How can a small helical binder grip a surface where oily side chains lie among positive charges and exposed loop backbone? That is the problem posed by this site on a PBP domain-containing protein from Pseudomonadota. Every structure and binding effect here is computed by a predictive model, not measured.

Target sequence: MLLTDSMPALAGETQVAVIVSSRAPRVAFDRAMLRAIYLKKIFIGQNGRRLIPVNLPPGNPLRDAFSHALIDMRDAQLQEYWNRQYFQGISPPYVLGSQKAVVRFVAGTPGAIGYVWPCHVDSSVHAVLMISLPTPVAGPDPEACPANPQP

Starting binder, 69 residues: DDDDDDIAEILEDLLVNFLHRIIQMVRAPLKEAGKDGGDRRRVKRQVERLIAKQLKEFIELLAQILSSA

Co-folded model of the target and the binder:
Amino acid sequence: MLLTDSMPALAGETQVAVIVSSRAPRVAFDRAMLRAIYLKKIFIGQNGRRLIPVNLPPGNPLRDAFSHALIDMRDAQLQEYWNRQYFQGISPPYVLGSQKAVVRFVAGTPGAIGYVWPCHVDSSVHAVLMISLPTPVAGPDPEACPANPQP
Amino acid sequence: DDDDDDIAEILEDLLVNFLHRIIQMVRAPLKEAGKDGGDRRRVKRQVERLIAKQLKEFIELLAQILSSA
Repeated sequence: MLLTDSMPALAGETQVAVIVSSRAPRVAFDRAMLRAIYLKKIFIGQNGRRLIPVNLPPGNPLRDAFSHALIDMRDAQLQEYWNRQYFQGISPPYVLGSQKAVVRFVAGTPGAIGYVWPCHVDSSVHAVLMISLPTPVAGPDPEACPANPQP
Repeated sequence: DDDDDDIAEILEDLLVNFLHRIIQMVRAPLKEAGKDGGDRRRVKRQVERLIAKQLKEFIELLAQILSSA
């Protein structure tokens, strides 16, 4: 059976770039390690540097898609997880208000890790992992990439 | 673009996060401290240690950001 139709996939997944500073040493990341970092189960990277994951606000379309794909916990489970961590002096990742703020913070802070849509990546940061996410279907995203996401 | 405005915005976000963390780390232990007994003093010392840890981490982060600005 020959299928000559290699159609581009329907719009249903979009990639997000996981970024670190271009000035920081490169550290290999996989999805499981990233999850552990965002749950604050790993504090120190392979190069001995403190890891500082940052997040976008709840309700942000990218944040919601990223958290669902990476963390994969029901809201009640996640809330209890962080409640236990607070008692141990461990806090969720810092929340920055925009992808522009994430890029700026990550660029200037060795050990920081963030995520942005690819069009927000510039020379100050380096994408160390690309994650395919379901394209967000709810809510406006003021920092959504243009319809033509690649130059 | 405007590095000083961007840094100020980031610092503002981090300060809000820091205050929120402090509030979260004290709410349940302080409700528990409203009960009788020596548990109240132990809980207050634990809350003080948690706050001190958060403050230390926040100051270190601020120092890191300002040294790279």

Each candidate makes changes to the reference, the best binder so far, which at first is the starting design.

## Candidate 1: positions 24 and 57

Is it true, as my colleague thinks, that Gln24→Arg with Glu57→Leu binds more poorly than the reference?

Prediction: Yes, modelled binding is weaker, and both changes are dropped. Arg24 rests against target Tyr86, as glutamine does. Leu57 presses against target Arg50, which glutamate only grazes, while binder Glu60 loses its salt bridge to that arginine. Removing an acid near a positive charge may be costly, but neither change is tested alone.

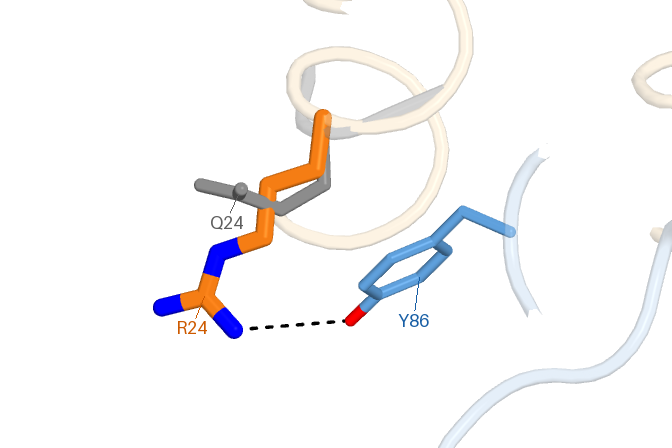
Gln24→Arg beside target Tyr86, with the old side chain gray, the new one orange and the target blue. Throughout, dashed lines are the polar contacts of just the one model drawn; only those that persist from model to model count as bonds in the text.

## Candidate 2: position 25

Met25→Tyr: good idea or bad idea for binding?

Prediction: Neither, really. Computed binding holds steady, so Met25 stays. Tyrosine keeps methionine's contacts with target Tyr86 and Gly89 and adds a hydrogen bond to the Gly89 backbone. Losses elsewhere, including binder Glu60's salt bridge, may offset that gain.

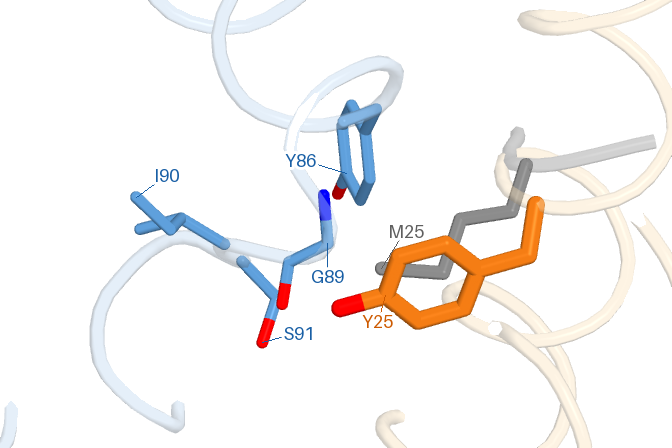
Met25→Tyr with target Tyr86, Gly89, Ile90 and Ser91.

## Candidate 3: positions 10 and 68

Does Ile10→Thr with Ser68→Leu strengthen or weaken the complex?

Prediction: It greatly weakens the modelled complex, and neither change is kept. Ile10, in the first helix, nestles against target Ala101, Arg104 and Phe105, whereas the smaller, more polar threonine hardly reaches this patch. In the second helix, leucine lacks the hydroxyl of Ser68, and the hydrogen bond to the target's Gly108 backbone disappears. Either loss could matter.

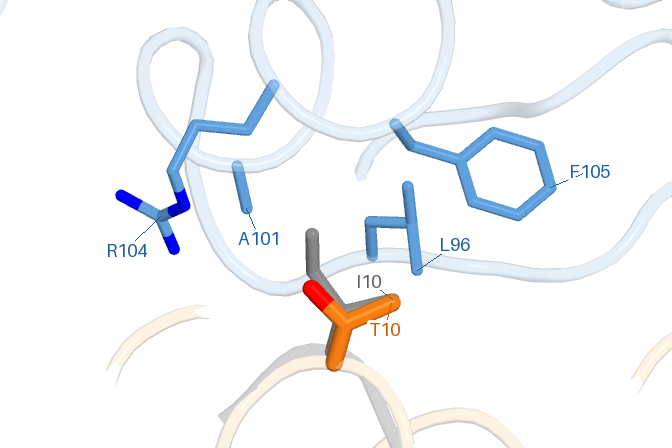
Ile10→Thr with target Leu96, Ala101, Arg104 and Phe105.

## Candidate 4: positions 14 and 54

My colleague expects Leu14→Phe with Gln54→Asn to bind less well than the reference. Do you agree?

Prediction: Yes, predicted binding falls, so the reference stands. Phe14 adds target Phe105 to leucine's contacts with Tyr94 and Leu96. Asn54, a carbon shorter than glutamine, loses the hydrogen bonds to target Ser91 and the Gly89 backbone. Lost reach is a plausible cause, though the bulkier ring may also contribute.

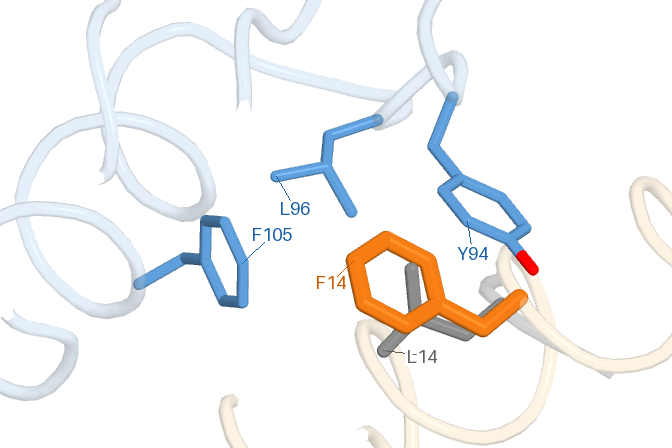
Leu14→Phe with target Tyr94, Leu96 and Phe105.

## Candidate 5: position 64

Is Gln64→Asp a good or a bad move for binding?

Prediction: Neither. Expected affinity is about the same, and Gln64 remains. Aspartate still touches target Pro110 but gives up glutamine's hydrogen bond to its backbone. That bond may be worth little, or new contacts, such as binder Leu14 against target Phe105, may compensate.

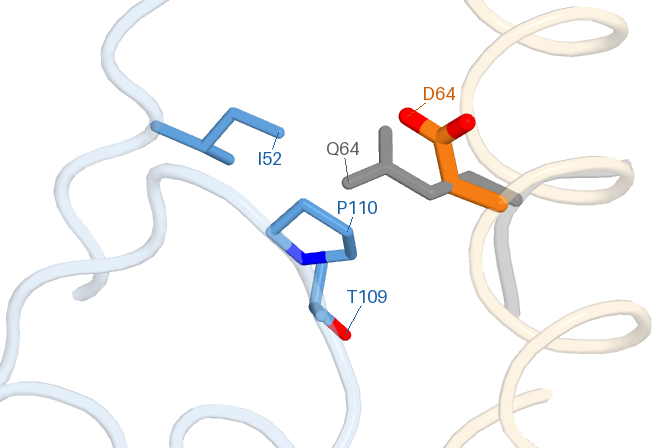
Gln64→Asp with target Ile52, Thr109 and Pro110.

## Candidate 6: position 7

Does Ile7→Gln tighten or loosen the hold on the target?

Prediction: It does neither in the model, so Ile7 is retained. Isoleucine lies against target Arg104, while glutamine hydrogen-bonds to it. Arginine has both a hydrocarbon stem and a polar tip, which may explain why either partner serves.

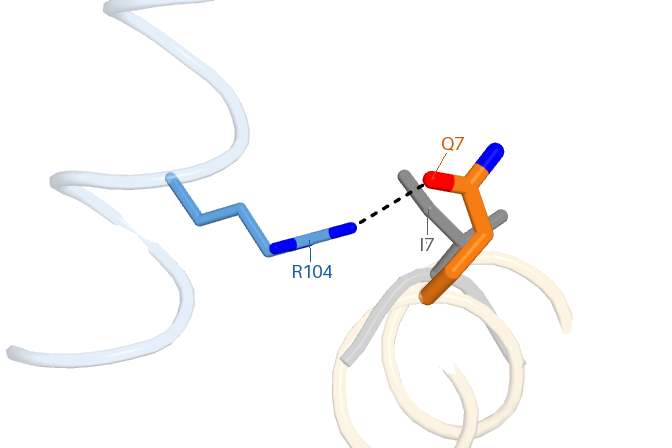
Ile7→Gln beside target Arg104.

## Candidate 7: position 17

A colleague suspects that Asn17→Ser binds more poorly than the reference. Is that so?

Prediction: No, it is predicted to bind more strongly, and Ser17 enters the reference. Serine preserves asparagine's contact with target Tyr94 and its hydrogen bond to the Val95 backbone, though it no longer packs against Val95. A smaller side chain may fit this loop more easily, but no new contact explains the gain.

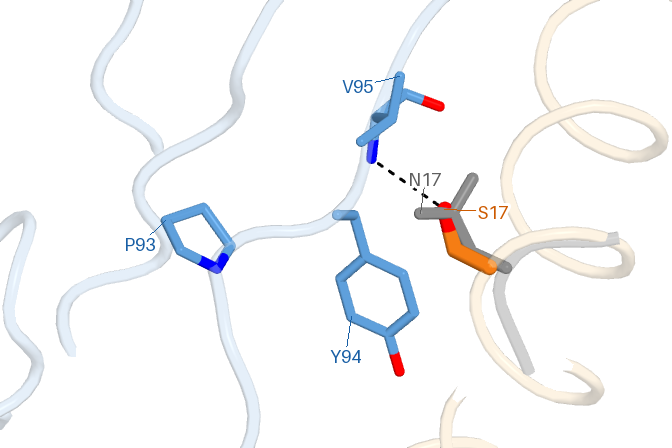
Asn17→Ser with target Pro93, Tyr94 and Val95.

## Candidate 8: position 14

Leu14→Phe on its own: good idea or bad idea?

Prediction: Bad idea; computed binding drops, and Leu14 stays. The ring keeps leucine's contacts with target Tyr94 and Leu96 and also reaches Val54 and Phe105. Both candidates carrying Phe14 fare worse, which suggests that a rigid ring fits this hydrophobic patch less comfortably despite touching more of it.

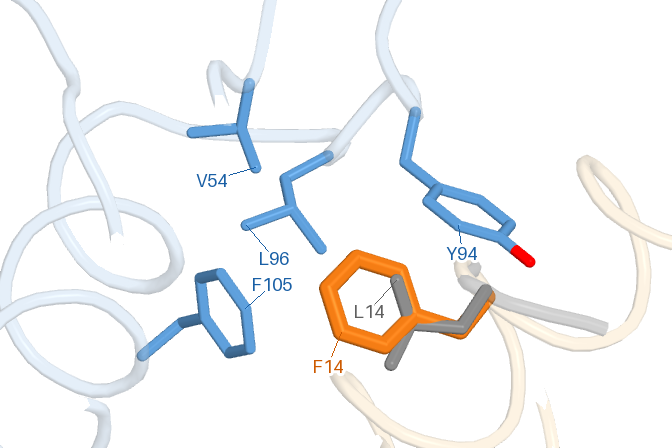
Leu14→Phe with target Val54, Tyr94, Leu96 and Phe105.

## Candidate 9: position 21

Does Arg21→Ala strengthen or weaken the complex?

Prediction: It strengthens the modelled complex, and Ala21 is carried forward. Arginine hydrogen-bonds to target Tyr94 and the Pro92 backbone, but brings its positive charge near target Lys40. Alanine only brushes target Tyr86 and Ser91, while binder Leu14 and Leu50 gain contacts with target Phe105 and Phe87, respectively. Relief from repulsion or crowding may outweigh the lost bonds.

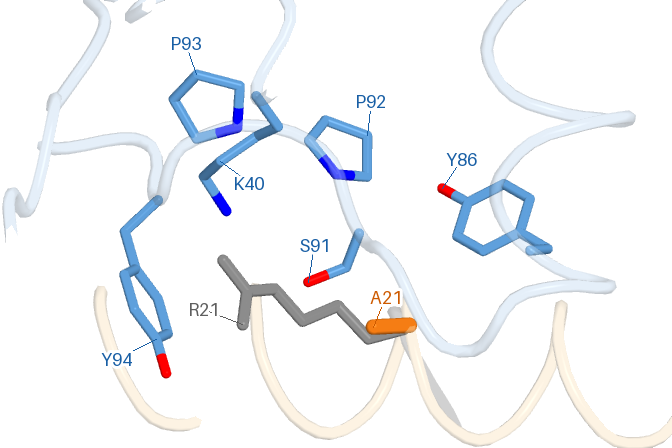
Arg21→Ala with target Lys40, Tyr86, Ser91, Pro92 and Tyr94.

## Candidate 10: position 6

Would Asp6→Glu bind more weakly than the reference, as my colleague believes?

Prediction: No, predicted binding is comparable, and Asp6 remains. Aspartate forms salt bridges with target Lys100 and Arg104. The longer glutamate keeps the Arg104 bridge and simply leans on Lys100, so either acid appears to suit this positive patch.

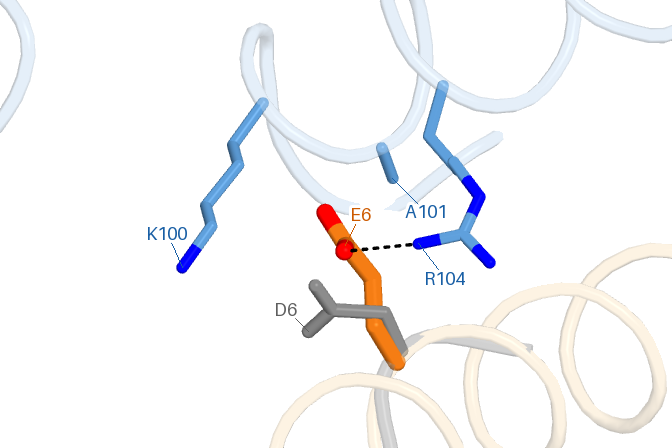
Asp6→Glu with target Lys100, Ala101 and Arg104.

## Candidate 11: position 64

What about Gln64→Tyr: good or bad for binding?

Prediction: Neither; modelled affinity is similar, so the reference keeps Gln64. Tyrosine retains the hydrogen bond to the target's Pro110 backbone, bonds to target Arg49 and lies against Ile52 and Thr109. However, binder Leu14 and Leu61 lose touch with target Phe105, so gains at the edge may be paid for in the hydrophobic centre.

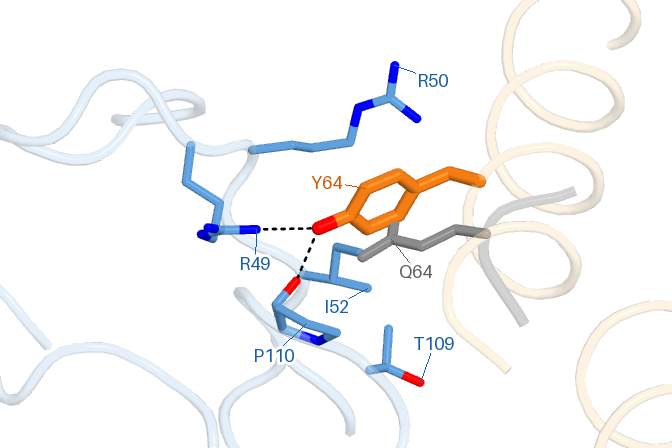
Gln64→Tyr with target Arg49, Ile52, Thr109 and Pro110.

## Candidate 12: position 3

Does Asp3→Asn make the complex stronger or weaker?

Prediction: Neither, as computed, and Asp3 stays. Both side chains only skim target Arg104 in this comparison, so the charge at this end of the first helix seems to contribute little.

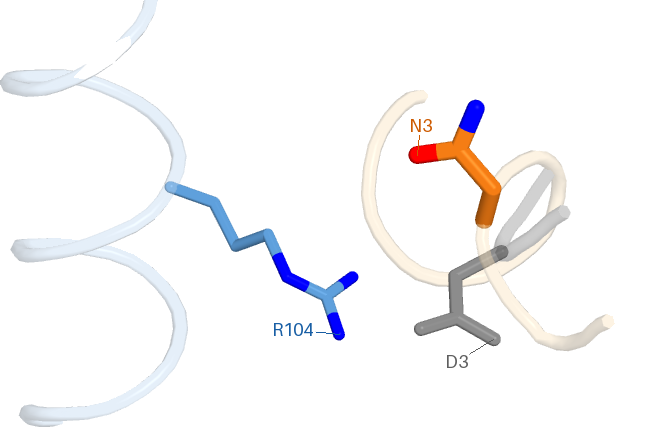
Asp3→Asn near target Arg104.

## Candidate 13: position 61

My colleague thinks Leu61→Lys binds more poorly than the reference. What is your opinion?

Prediction: Your colleague is right: predicted binding is far weaker, and the change is discarded. Leu61, in the second helix, sits against target Tyr94 and Phe105. Lysine keeps only Tyr94, and binder Glu32 and Leu50 lose contact with target Phe87. Placing a charge in this oily patch probably costs both packing and favorable contact with water.

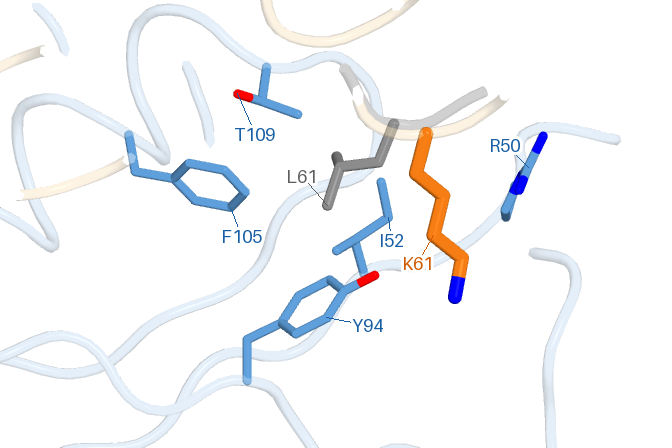
Leu61→Lys with target Arg50, Ile52, Tyr94 and Phe105.

## Candidate 14: positions 18 and 50

Phe18→Lys together with Leu50→Phe: good idea or bad idea?

Prediction: Good idea; expected affinity rises, and both changes join the reference. Phe18 scarcely meets target Tyr94, whereas Lys18 lies along it and hydrogen-bonds to target Ser91, despite the like charge of nearby Lys40. In the second helix, Phe50 trades leucine's contact with target Phe87 for Tyr86 and Gly89. The polar bond, the aromatic packing or both could be responsible.

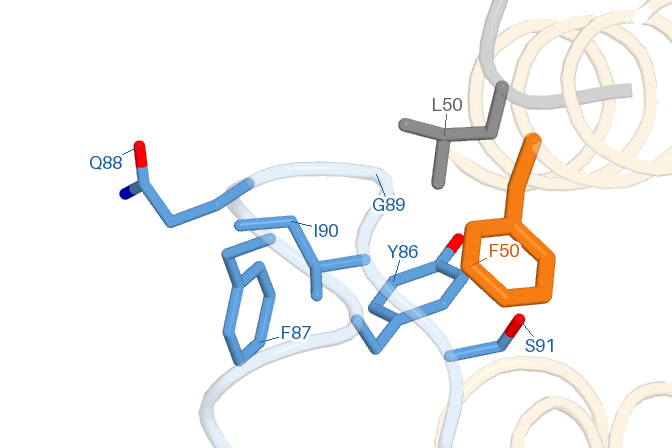
Leu50→Phe with the target stretch from Tyr86 to Ser91.

## Candidate 15: position 53

Does Lys53→Arg strengthen or weaken the grip on the target?

Prediction: It does neither in the model, so Lys53 remains. Both long, positive side chains touch target Gly89 and hydrogen-bond to its backbone, apparently doing the same job.

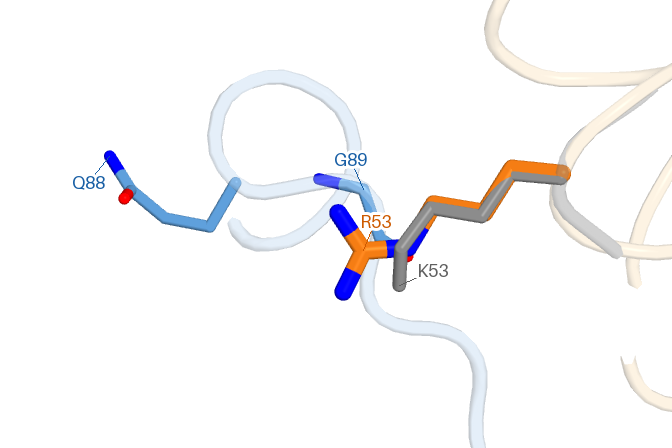
Lys53→Arg with target Gln88 and Gly89.

## Candidate 16: positions 24 and 35

Is my colleague right that Gln24→Met with Lys35→Ser binds less well than the reference?

Prediction: No, computed binding is comparable, and neither change is adopted. In this reference, position 24 in the first helix and position 35 in the loop make no lasting contact with the target, and neither do their replacements.

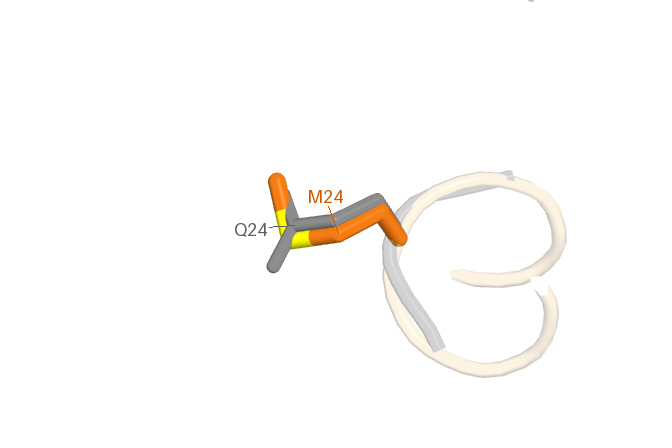
Gln24→Met, with no target residue close enough to be drawn.

## What does this target want from a binder?

The best design overall is candidate 14, which carries Asn17→Ser, Phe18→Lys, Arg21→Ala and Leu50→Phe. It is predicted to bind far better than the start, with a confidently modelled interface.

Final sequence: DDDDDDIAEILEDLLVSKLHAIIQMVRAPLKEAGKDGGDRRRVKRQVERFIAKQLKEFIELLAQILSSA

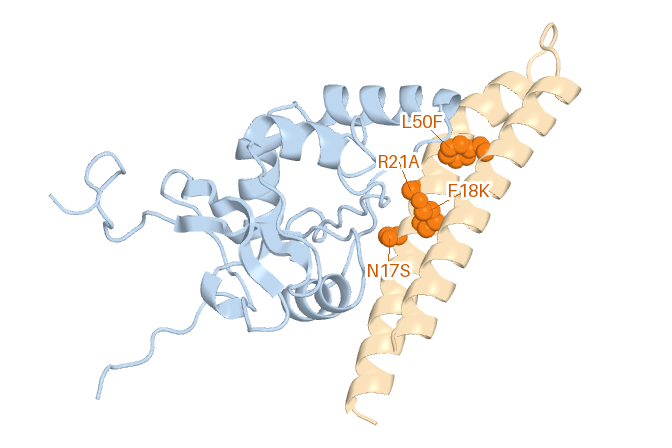
The final complex, with the target pale blue, the binder pale orange and the side chains that differ from the start as orange spheres.

The predictions favor aliphatic side chains at binder positions 10, 14, 61 and 65, covering the target patch around Tyr94, Leu96 and Phe105. Around them, binder Asp13, Ser17, Lys53, Gln54 and Ser68 hydrogen-bond to the target's loop backbone, and an acid at position 6 pairs with target Arg104. Small residues are favored at binder positions 17 and 21, and Lys18 with Phe50 is favored as a pair. Binder positions 3, 7, 25, 53 and 64 tolerate the alternatives tried.

The predictions argue against lysine at binder position 61, phenylalanine at 14 and arginine at 21. Thr10 with Leu68 and Arg24 with Leu57 are also disfavored, though only tested as pairs. On this surface, added contacts alone are a poor guide to predicted affinity, and fit appears to matter more.